Designing a minibinder against a ribonuclease P protein

The surface the binder covers spans several strands, the neighboring helices and a loop of the ribonuclease P protein component from Chitinophagaceae. The binder has 81 residues in three helices. All structures and binding changes here are computed predictions, not measurements.

Target sequence: MTAIKSPHSYGKKEKLKSRKQIGQLFSAGKTIVAFPLKAIYAWQQDAEETVQAGVTTSSRQFKKAVDRNRVKRILREAYRLNKPVLIESLQQKEKKLIIFFIFLGKELPVFEEVNDKMKYVLGKLVKEVVKISADETTATGT

Starting design: QEEEIDEEMLEMLQIFPALYRRYQAEGLSTEEIKEQMFIYFIAFLEVYNDGDEDLSEEEEEAAFEAMLRAMKKQMKKEAKQ

Folding the sequences together gives this model.
């Protein structure tokens, strides 16, 4: 048996679900780019989960739905495997966020390429989590 | 033009002009702006439909073009005020 069950699951409660969340991302979201991966995130303290995440690519990148679905699966898998570090950092700071990962490439990626960029993006985000805690009173007072 | 606009489309229409201006200020060309706005549009649809979207590529493009027309109309109104 080589299958592994782990804390890397990505359940329905961890998915972005609401218009309020999308509106917050569009109006106030910050970005981290590591081509072909782009992440947009915003703080969301009233979320039920530490992180709620979504993934997508566009029909302009891939005309066939099967190709878009394959990219989404790769993005979800890379997020699942790398999210524990981000979640732990957020829990230690008592912060919650929403995030959206967008694939910008025009060719189907291999998992290792996406996984490396996901590690980079989430690592940068962990650094932002630390910085926000240092400026907590300034950010929340406006 | 007296089309019915649901509350979901209204939410997107409130955001689209701000995104257009944001990308203009960043120096993107009109085509680059439209591509970035299309990415945000499909991200909105992905979350709105809970990942269960059934729209074809043709339907997505038609809906996006309708939103662009509505955005341009909104921006003309703001420019006259």
């Amino acid at each position: 048996m080589t299958a592994i069950k782990s804390p890397h699951s990505y359940g329905k409660k961890e998915k972005l679900k609401s218009r309020k969340q999308i509106g917050q991302l569009f109006s106030a979201g910050k970005t981290i780019v590591a081509f072909p991966l782009k992440a947009i995130y915003a703080w969301q303290q009233d979320a039920e989960e530490t992180v709620q995440a979504g993934v997508t690519t566009s029909s302009r990148q891939f005309k066939k739905a099967v190709d878009r679905n394959r990219v989404k699966r790769i993005l979800r898998e890379a997020y699942r495997l790398n999210k524990p570090v981000l979640i732990e950092s957020l829990q230690q700071k008592e912060k919650k966020l929403i995030i959206f990962f967008i694939f910008l490439g025009k060719e189907l990626p291999v998992f290792e390429e996406v996984n490396d960029k996901m590690k980079y993006v989430l690592g940068k985000l962990v650094k932002e989590v630390v910085k926000i805690s240092a400026d907590e009173t300034t950010a929340t007072g406006t | 033009q007296e089309e019915e606009i649901d509350e979901e489309m209204l939410e997107m229409l409130q955001i689209f002009p701000a995104l257009y201006r944001r990308y203009q200020a960043e120096g993107l060309s009109t085509e680059e702006i439209k591509e970035q706005m299309f990415i945000y549009f499909i991200a909105f649809l992905e979350v709105y439909n809970d990942g269960d979207e059934d729209l074809s590529e043709e339907e997505e493009e038609a809906a996006f073009e309708a939103m662009l027309r509505a955005m341009k109309k909104q921006m003309k109104k703001e420019a006259k005020q």

Mutant 1. Predicted affinity with binder edits Glu8Phe, Lys34Asp and Phe38Tyr: about the same as the starting design. Helix 1 trades an acid for an aromatic ring, while helix 2 reverses a charge and gains a hydroxyl. Neither design can be placed reliably on the target, so there are no contacts to compare. The start remains the best design so far.

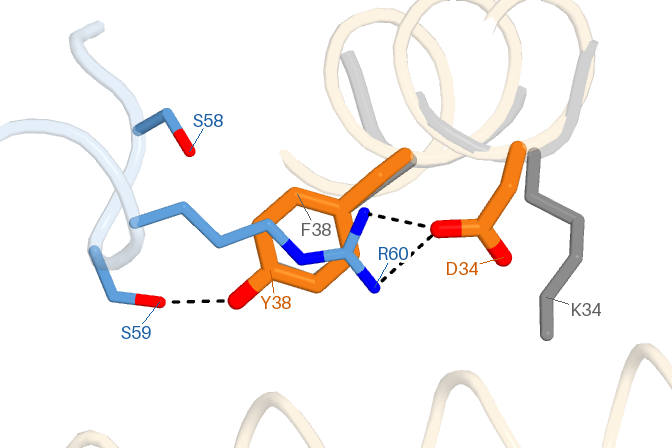
Phe38Tyr and Lys34Asp near target Ser58, Ser59 and Arg60, with the old binder laid onto the new pose, old side chains gray, new ones orange and target residues blue. Each close-up shows one of several predicted models, with close polar atoms joined by dashes; the text follows the consensus of the predictions, so the two can differ.

Mutant 2. Between the starting design and the Tyr40Phe, Glu46Val, Tyr48Lys mutant, neither is predicted to be the better binder. Helix 2 loses a hydroxyl and an acid, and swaps a ring for a positive charge. Its placement stays uncertain, and the edits are dropped.

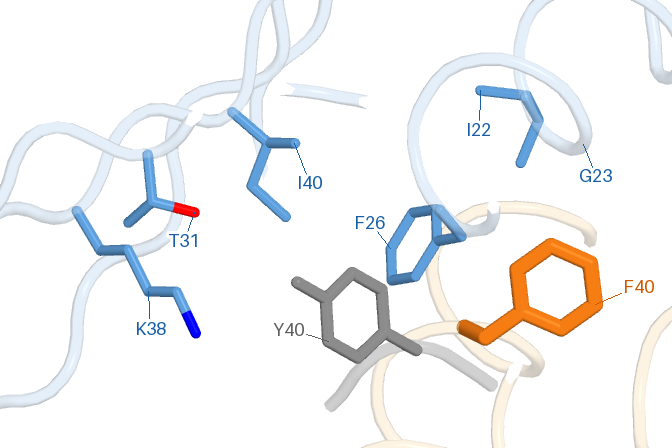
Tyr40Phe near target Phe26, Lys38 and Ile40.

Mutant 3. The predicted effect of Val47Ala, Glu57Leu and Glu60Asp on binding is roughly neutral. Trimming a helix 2 side chain and altering two helix 3 acids still gives no dependable binding mode, so the start is retained.

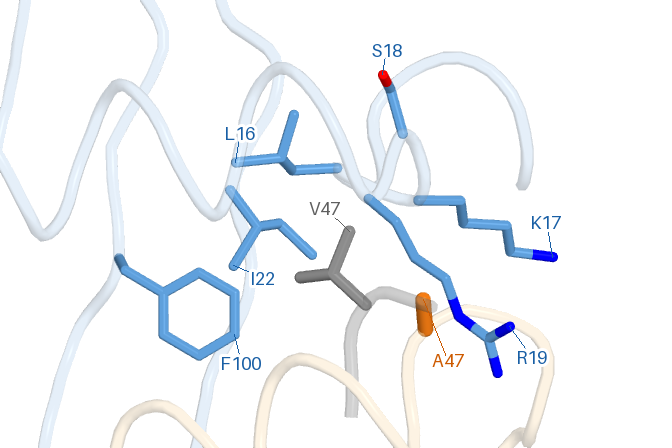
Val47Ala near target Ser18, Ile22 and Phe100.

Mutant 4. Tyr40Trp, Glu46Leu and Val47Arg go in together. Computed verdict: a loss. Helix 2 takes on two bulkier side chains and a more positive charge, but without a reliable pose, contacts cannot explain the decline. The edits are discarded.

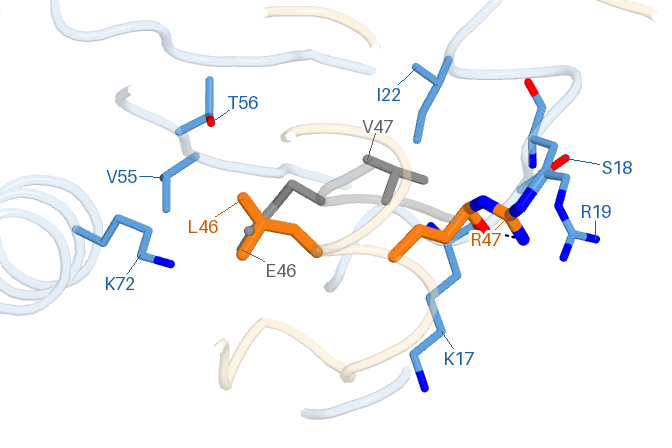
Val47Arg and Glu46Leu near target Arg19, Ile22, Thr56 and Lys72.

Mutant 5. When Ile15Met, Phe44Glu and Asp50Phe are applied, binding is expected to weaken. Helix 1 gets a more flexible side chain, helix 2 exchanges a ring for an acid, and the following loop does the reverse. Placement is unresolved, leaving the cause unknown, and the start stays.

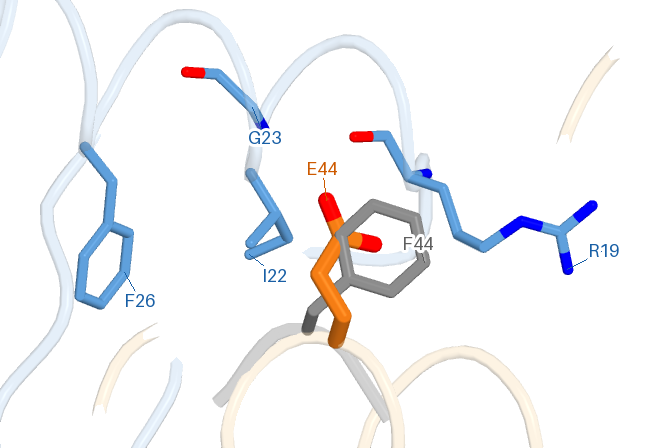
Phe44Glu near target Arg19, Ile22 and Phe26.

Mutant 6. As a result of Tyr23His, Val47Ala and Glu60Asp, predicted affinity decreases. The last two edits also appear in the neutral mutant 3, which points to the helix 1 histidine or the absence of Glu57Leu. No trustworthy pose separates these possibilities, and nothing is kept.

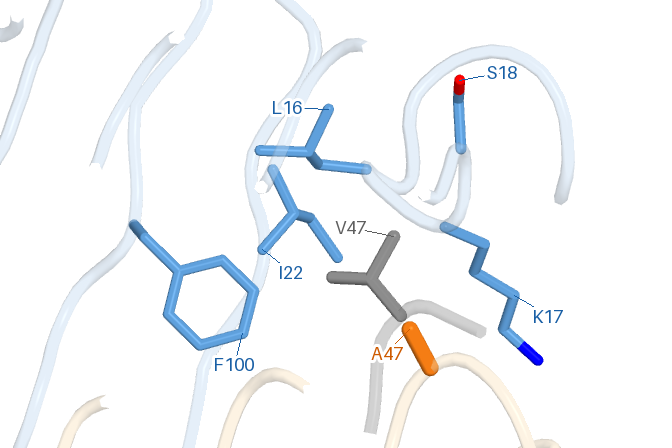
Val47Ala near target Lys17, Ser18, Ile22 and Phe100.

Mutant 7. Predicted affinity with Ile39Leu, Tyr40Arg and Ala43Val: a large improvement over the start. Helix 2 now has a well-defined place on the target. Leu39 rests against target Lys38 and Ile102, Arg40 against Phe26 and Ile40, and Val43 against Phe26, Phe100 and Ile102. Valine plausibly fills hydrophobic space that alanine leaves empty. Arginine offers a long nonpolar stem, although its charge sits near the similarly charged target Lys38. No single edit can take the credit, and all three carry forward.

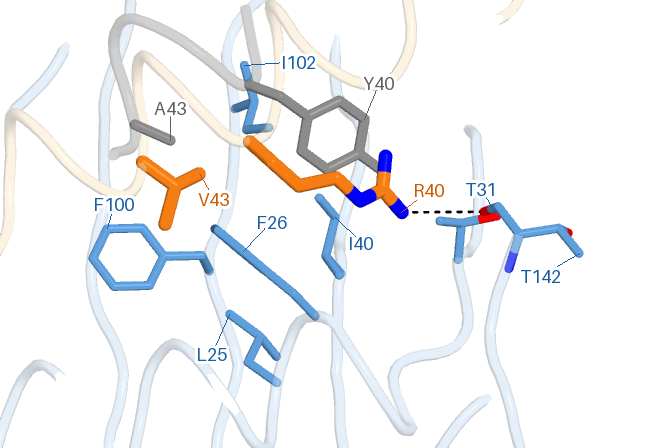
Tyr40Arg and Ala43Val near target Phe26, Ile40, Phe100 and Ile102.

Mutant 8. Of mutant 7 and its Ile15Thr, Phe38Leu, Glu61Gln variant, the better predicted binder is mutant 7, by far. Before the edits, Ile15 lies against target Ile22, Gly23 and Phe26, Phe38 meets Ser58 and Arg60, and Glu61 forms a salt bridge with Arg60. Afterward the pose is uncertain. A polar group on a hydrophobic patch, a missing ring and a neutralized acid could each contribute. Mutant 7 stays.

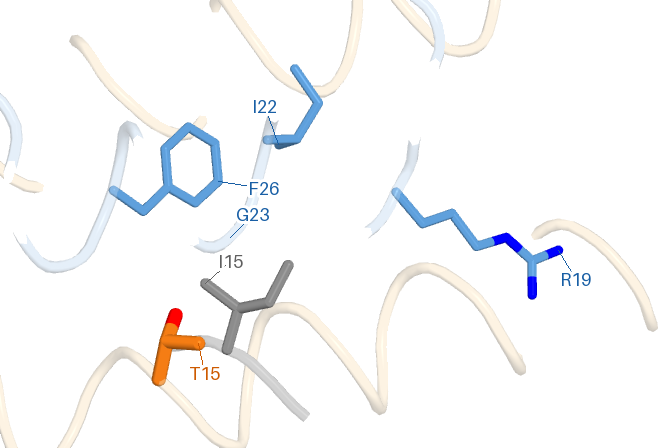
Ile15Thr near target Ile22, Gly23 and Phe26.

Mutant 9. The modelled effect of Glu7Lys, Glu26Phe and Glu46Arg on binding is strongly detrimental. Binder Glu7 and Glu26 in helix 1 have no lasting target contacts to lose. Glu46, however, hydrogen-bonds to target Thr56, touches Phe100 and pairs with Lys72. An arginine there would probably repel that lysine, which may explain why the binder no longer docks reliably. The edits are dropped.

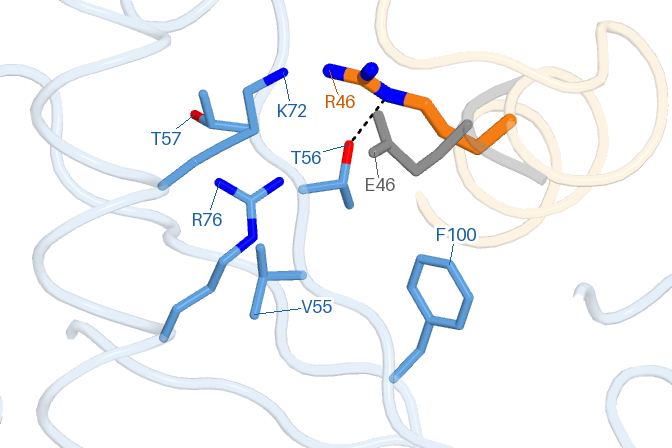
Glu46Arg near target Thr56, Lys72, Arg76 and Phe100.

Mutant 10. Gln14Asp and Phe38Glu go in together. Computed verdict: a large loss. Position 14 in helix 1 gives up a glancing contact with target Arg19. Glu38 gains a salt bridge to target Arg60 in place of the ring's packing against Ser58 and Arg60. Meanwhile, binder Glu61 loses its own bridge to Arg60, Glu60 its packing against Ser58, and Leu55 its backbone hydrogen bond to Ser59. The new acid may compete for the arginine and unsettle contacts along this target loop. Neither edit is kept.

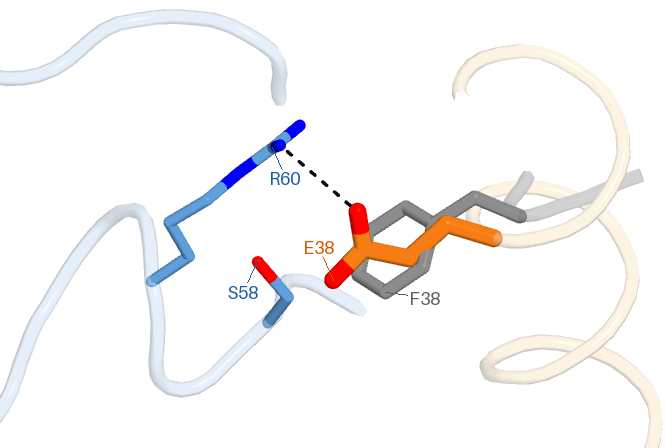
Phe38Glu near target Ser58 and Arg60.

Mutant 11. When Arg22Lys and Phe38His are applied, binding is expected to strengthen. In helix 1, Arg22 hydrogen-bonds to the backbone of target Phe26 and Ser27, whereas Lys22 only brushes them. His38 gives up target Ser58 but still lies against Arg60 and adds a hydrogen bond to it. Binder Glu60 also gains one to target Ser59. A ring that can hydrogen-bond may suit this polar loop, though the histidine is not tested alone. This becomes the best design so far.

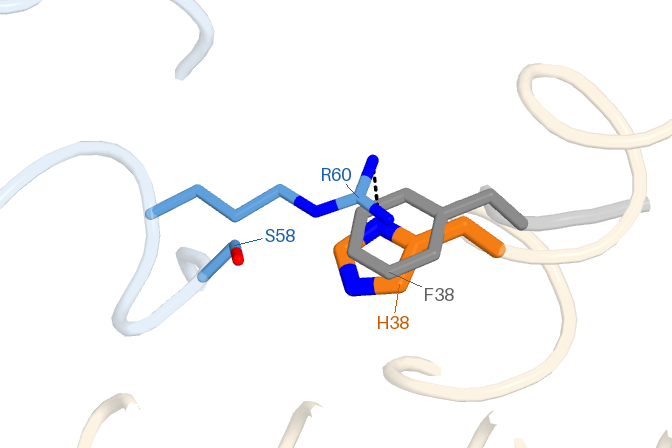
Phe38His near target Ser58 and Arg60.

Mutant 12. As a result of Glu46Ser and Asp54Ala, predicted affinity falls sharply. Salt bridges disappear between Glu46 and target Lys72, and between the binder's loop residue Asp54 and target Arg68. The short replacements only graze the surface. Elsewhere, binder Phe44 loses its contact with target Phe26, and Leu55 and Glu60 lose contacts with Ser59. Lost charge pairing is a likely cause, and mutant 11 is retained.

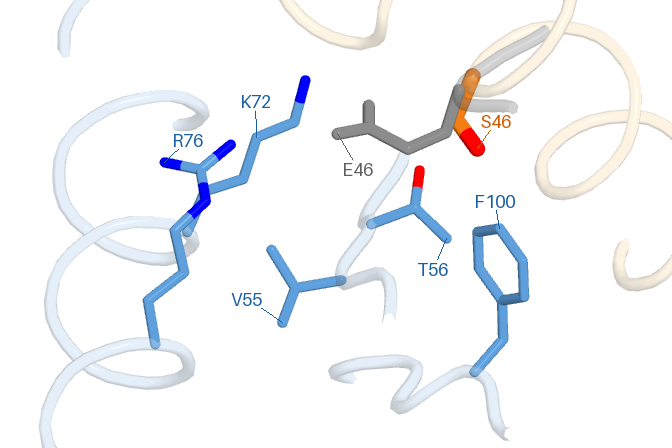
Glu46Ser near target Val55, Thr56, Lys72 and Phe100.

Mutant 13. Predicted affinity with Ile15Leu, Tyr23Phe and Leu39Ile: an improvement over the best design so far. Position 15 keeps target Ile22 but loses Phe26, as does binder Phe44 lose that ring. Position 23 stays off the interface, and position 39, back to its original isoleucine, still meets target Lys38 and Ile102. These contacts do not explain the gain, but Leu39 is evidently dispensable here. All three edits carry forward.

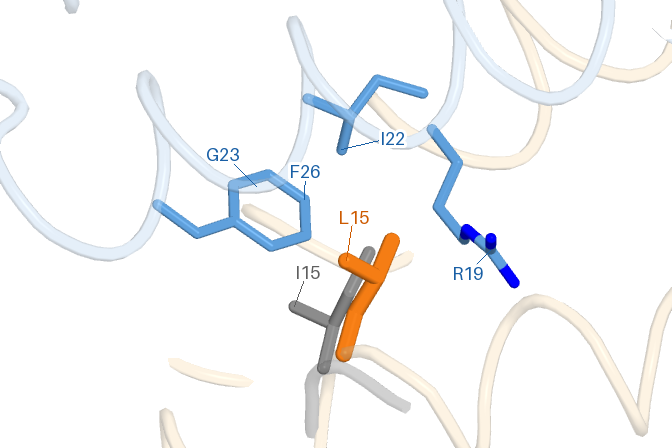
Ile15Leu near target Arg19, Ile22 and Phe26.

Mutant 14. Of the best design so far and its Glu11Trp, Glu53Leu, Glu60Ser variant, the former is predicted to bind far better. Trp11 in helix 1 leans on target Arg19 and Ile22 but forfeits the salt bridge to Arg19. Ser60 scarcely reaches target Ser59, whereas Glu60 hydrogen-bonds to Ser58 and the Ser59 backbone. Loop position 53 has no stable contact either way. The binder shifts, gaining some contacts with target Phe26 and Arg60 while losing the bond from its Leu55 to Ser59. The gains apparently cannot replace the lost polar pairs, and the edits are dropped.

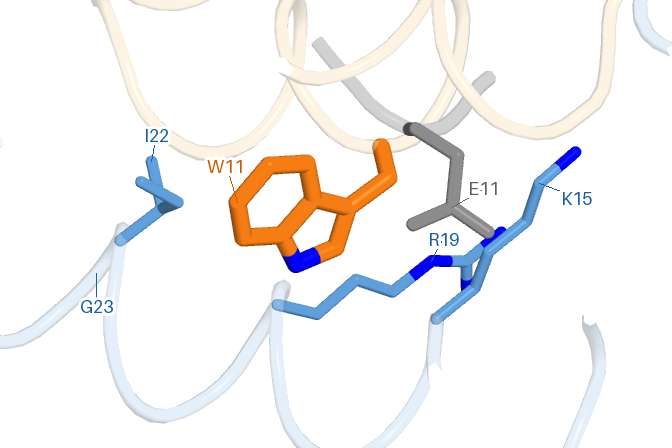
Glu11Trp near target Arg19 and Ile22.

Mutant 15. The predicted effect of Val43Leu, Asp52Gln and Glu60Asp on binding is severely detrimental, and no reliable pose remains. Val43 sits against target Phe100 and Ile102, where leucine may be too large. Aspartate may be too short to reproduce the Glu60 hydrogen bonds to target Ser58 and Ser59. Loop residue Asp52 has no regular target partner. The causes cannot be separated, and mutant 13 stays.

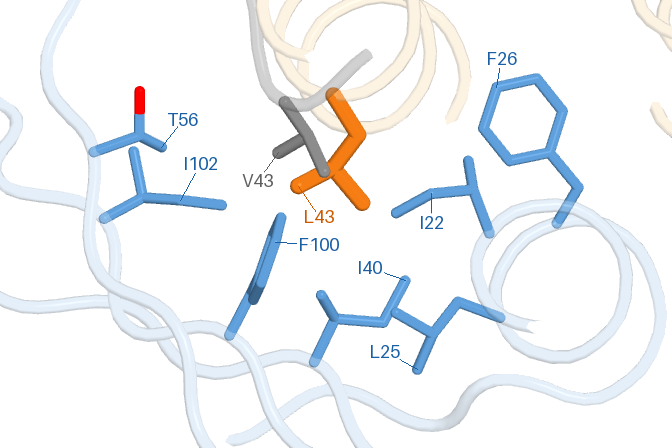
Val43Leu near target Phe26, Phe100 and Ile102.

Mutant 16. Gln36Glu, Glu57Ala and Lys73Ala go in together. Computed verdict: a gain. In helix 2, Glu36 turns a faint contact with target Lys38 into a salt bridge, perhaps also offsetting the nearby charge of binder Arg40. In helix 3, Ala57 keeps target Ser59 but no longer reaches Arg60, and position 73 stays off the interface. The new bridge is a plausible but unisolated cause. All three edits are kept.

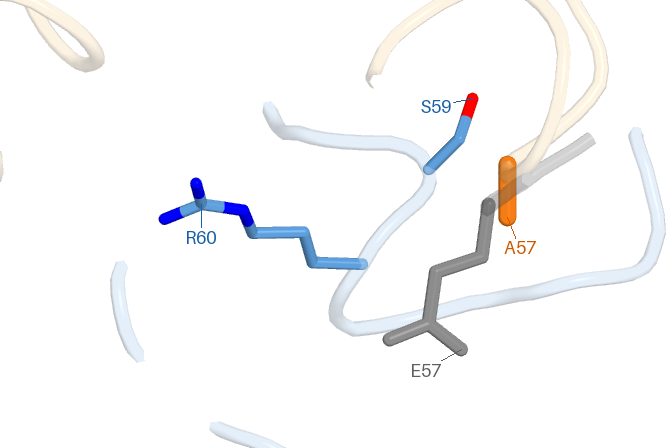
Glu57Ala near target Ser59 and Arg60.

Mutant 16 is the best design overall, with a confidently modelled interface and far better predicted binding than the start. It carries Ile15Leu, Arg22Lys, Tyr23Phe, Gln36Glu, Phe38His, Tyr40Arg, Ala43Val, Glu57Ala and Lys73Ala.

Final design: QEEEIDEEMLEMLQLFPALYRKFQAEGLSTEEIKEEMHIRFIVFLEVYNDGDEDLSAEEEEAAFEAMLRAMKAQMKKEAKQ

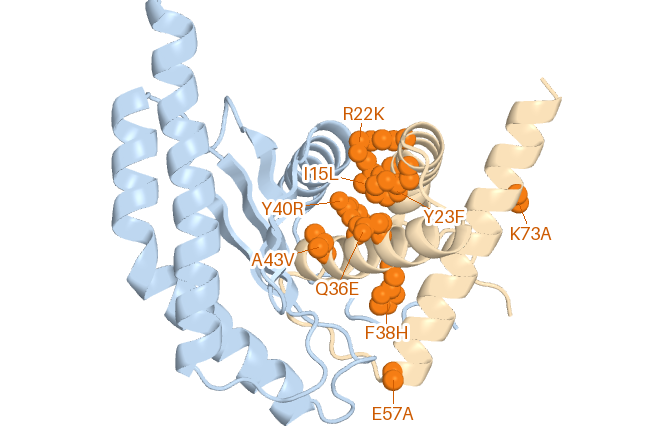
The whole final complex, with the target pale blue, the binder pale orange and side chains that differ from the start as orange spheres.

The predictions favor a hydrophobic center surrounded by acids. On binder helix 2, Ile39, Arg40, Val43, Phe44 and Val47 cover target Ile22, Phe26, Ile40, Phe100 and Ile102, helped by Leu15, Phe16 and Leu19 from helix 1. Either isoleucine or leucine serves at positions 15 and 39, while every well-placed design has valine at 43.

Around that center, the favored design pairs binder Glu11 with target Arg19, Glu36 with Lys38, Glu46 with Lys72, Asp54 with Arg68, and Glu35 and Glu61 with Arg60. The target loop from Ser58 to Arg60 takes hydrogen bonds from binder His38, Glu60 and the Leu55 backbone.

Because the edits come in groups, the cautions are inferences. The predictions argue against removing or reversing the paired acids, shortening Glu60, making position 15 polar or enlarging position 43 beyond valine. Even on this positively charged surface, an extra acid needs care: at position 38, its salt bridge comes with the loss of existing contacts and much weaker predicted binding.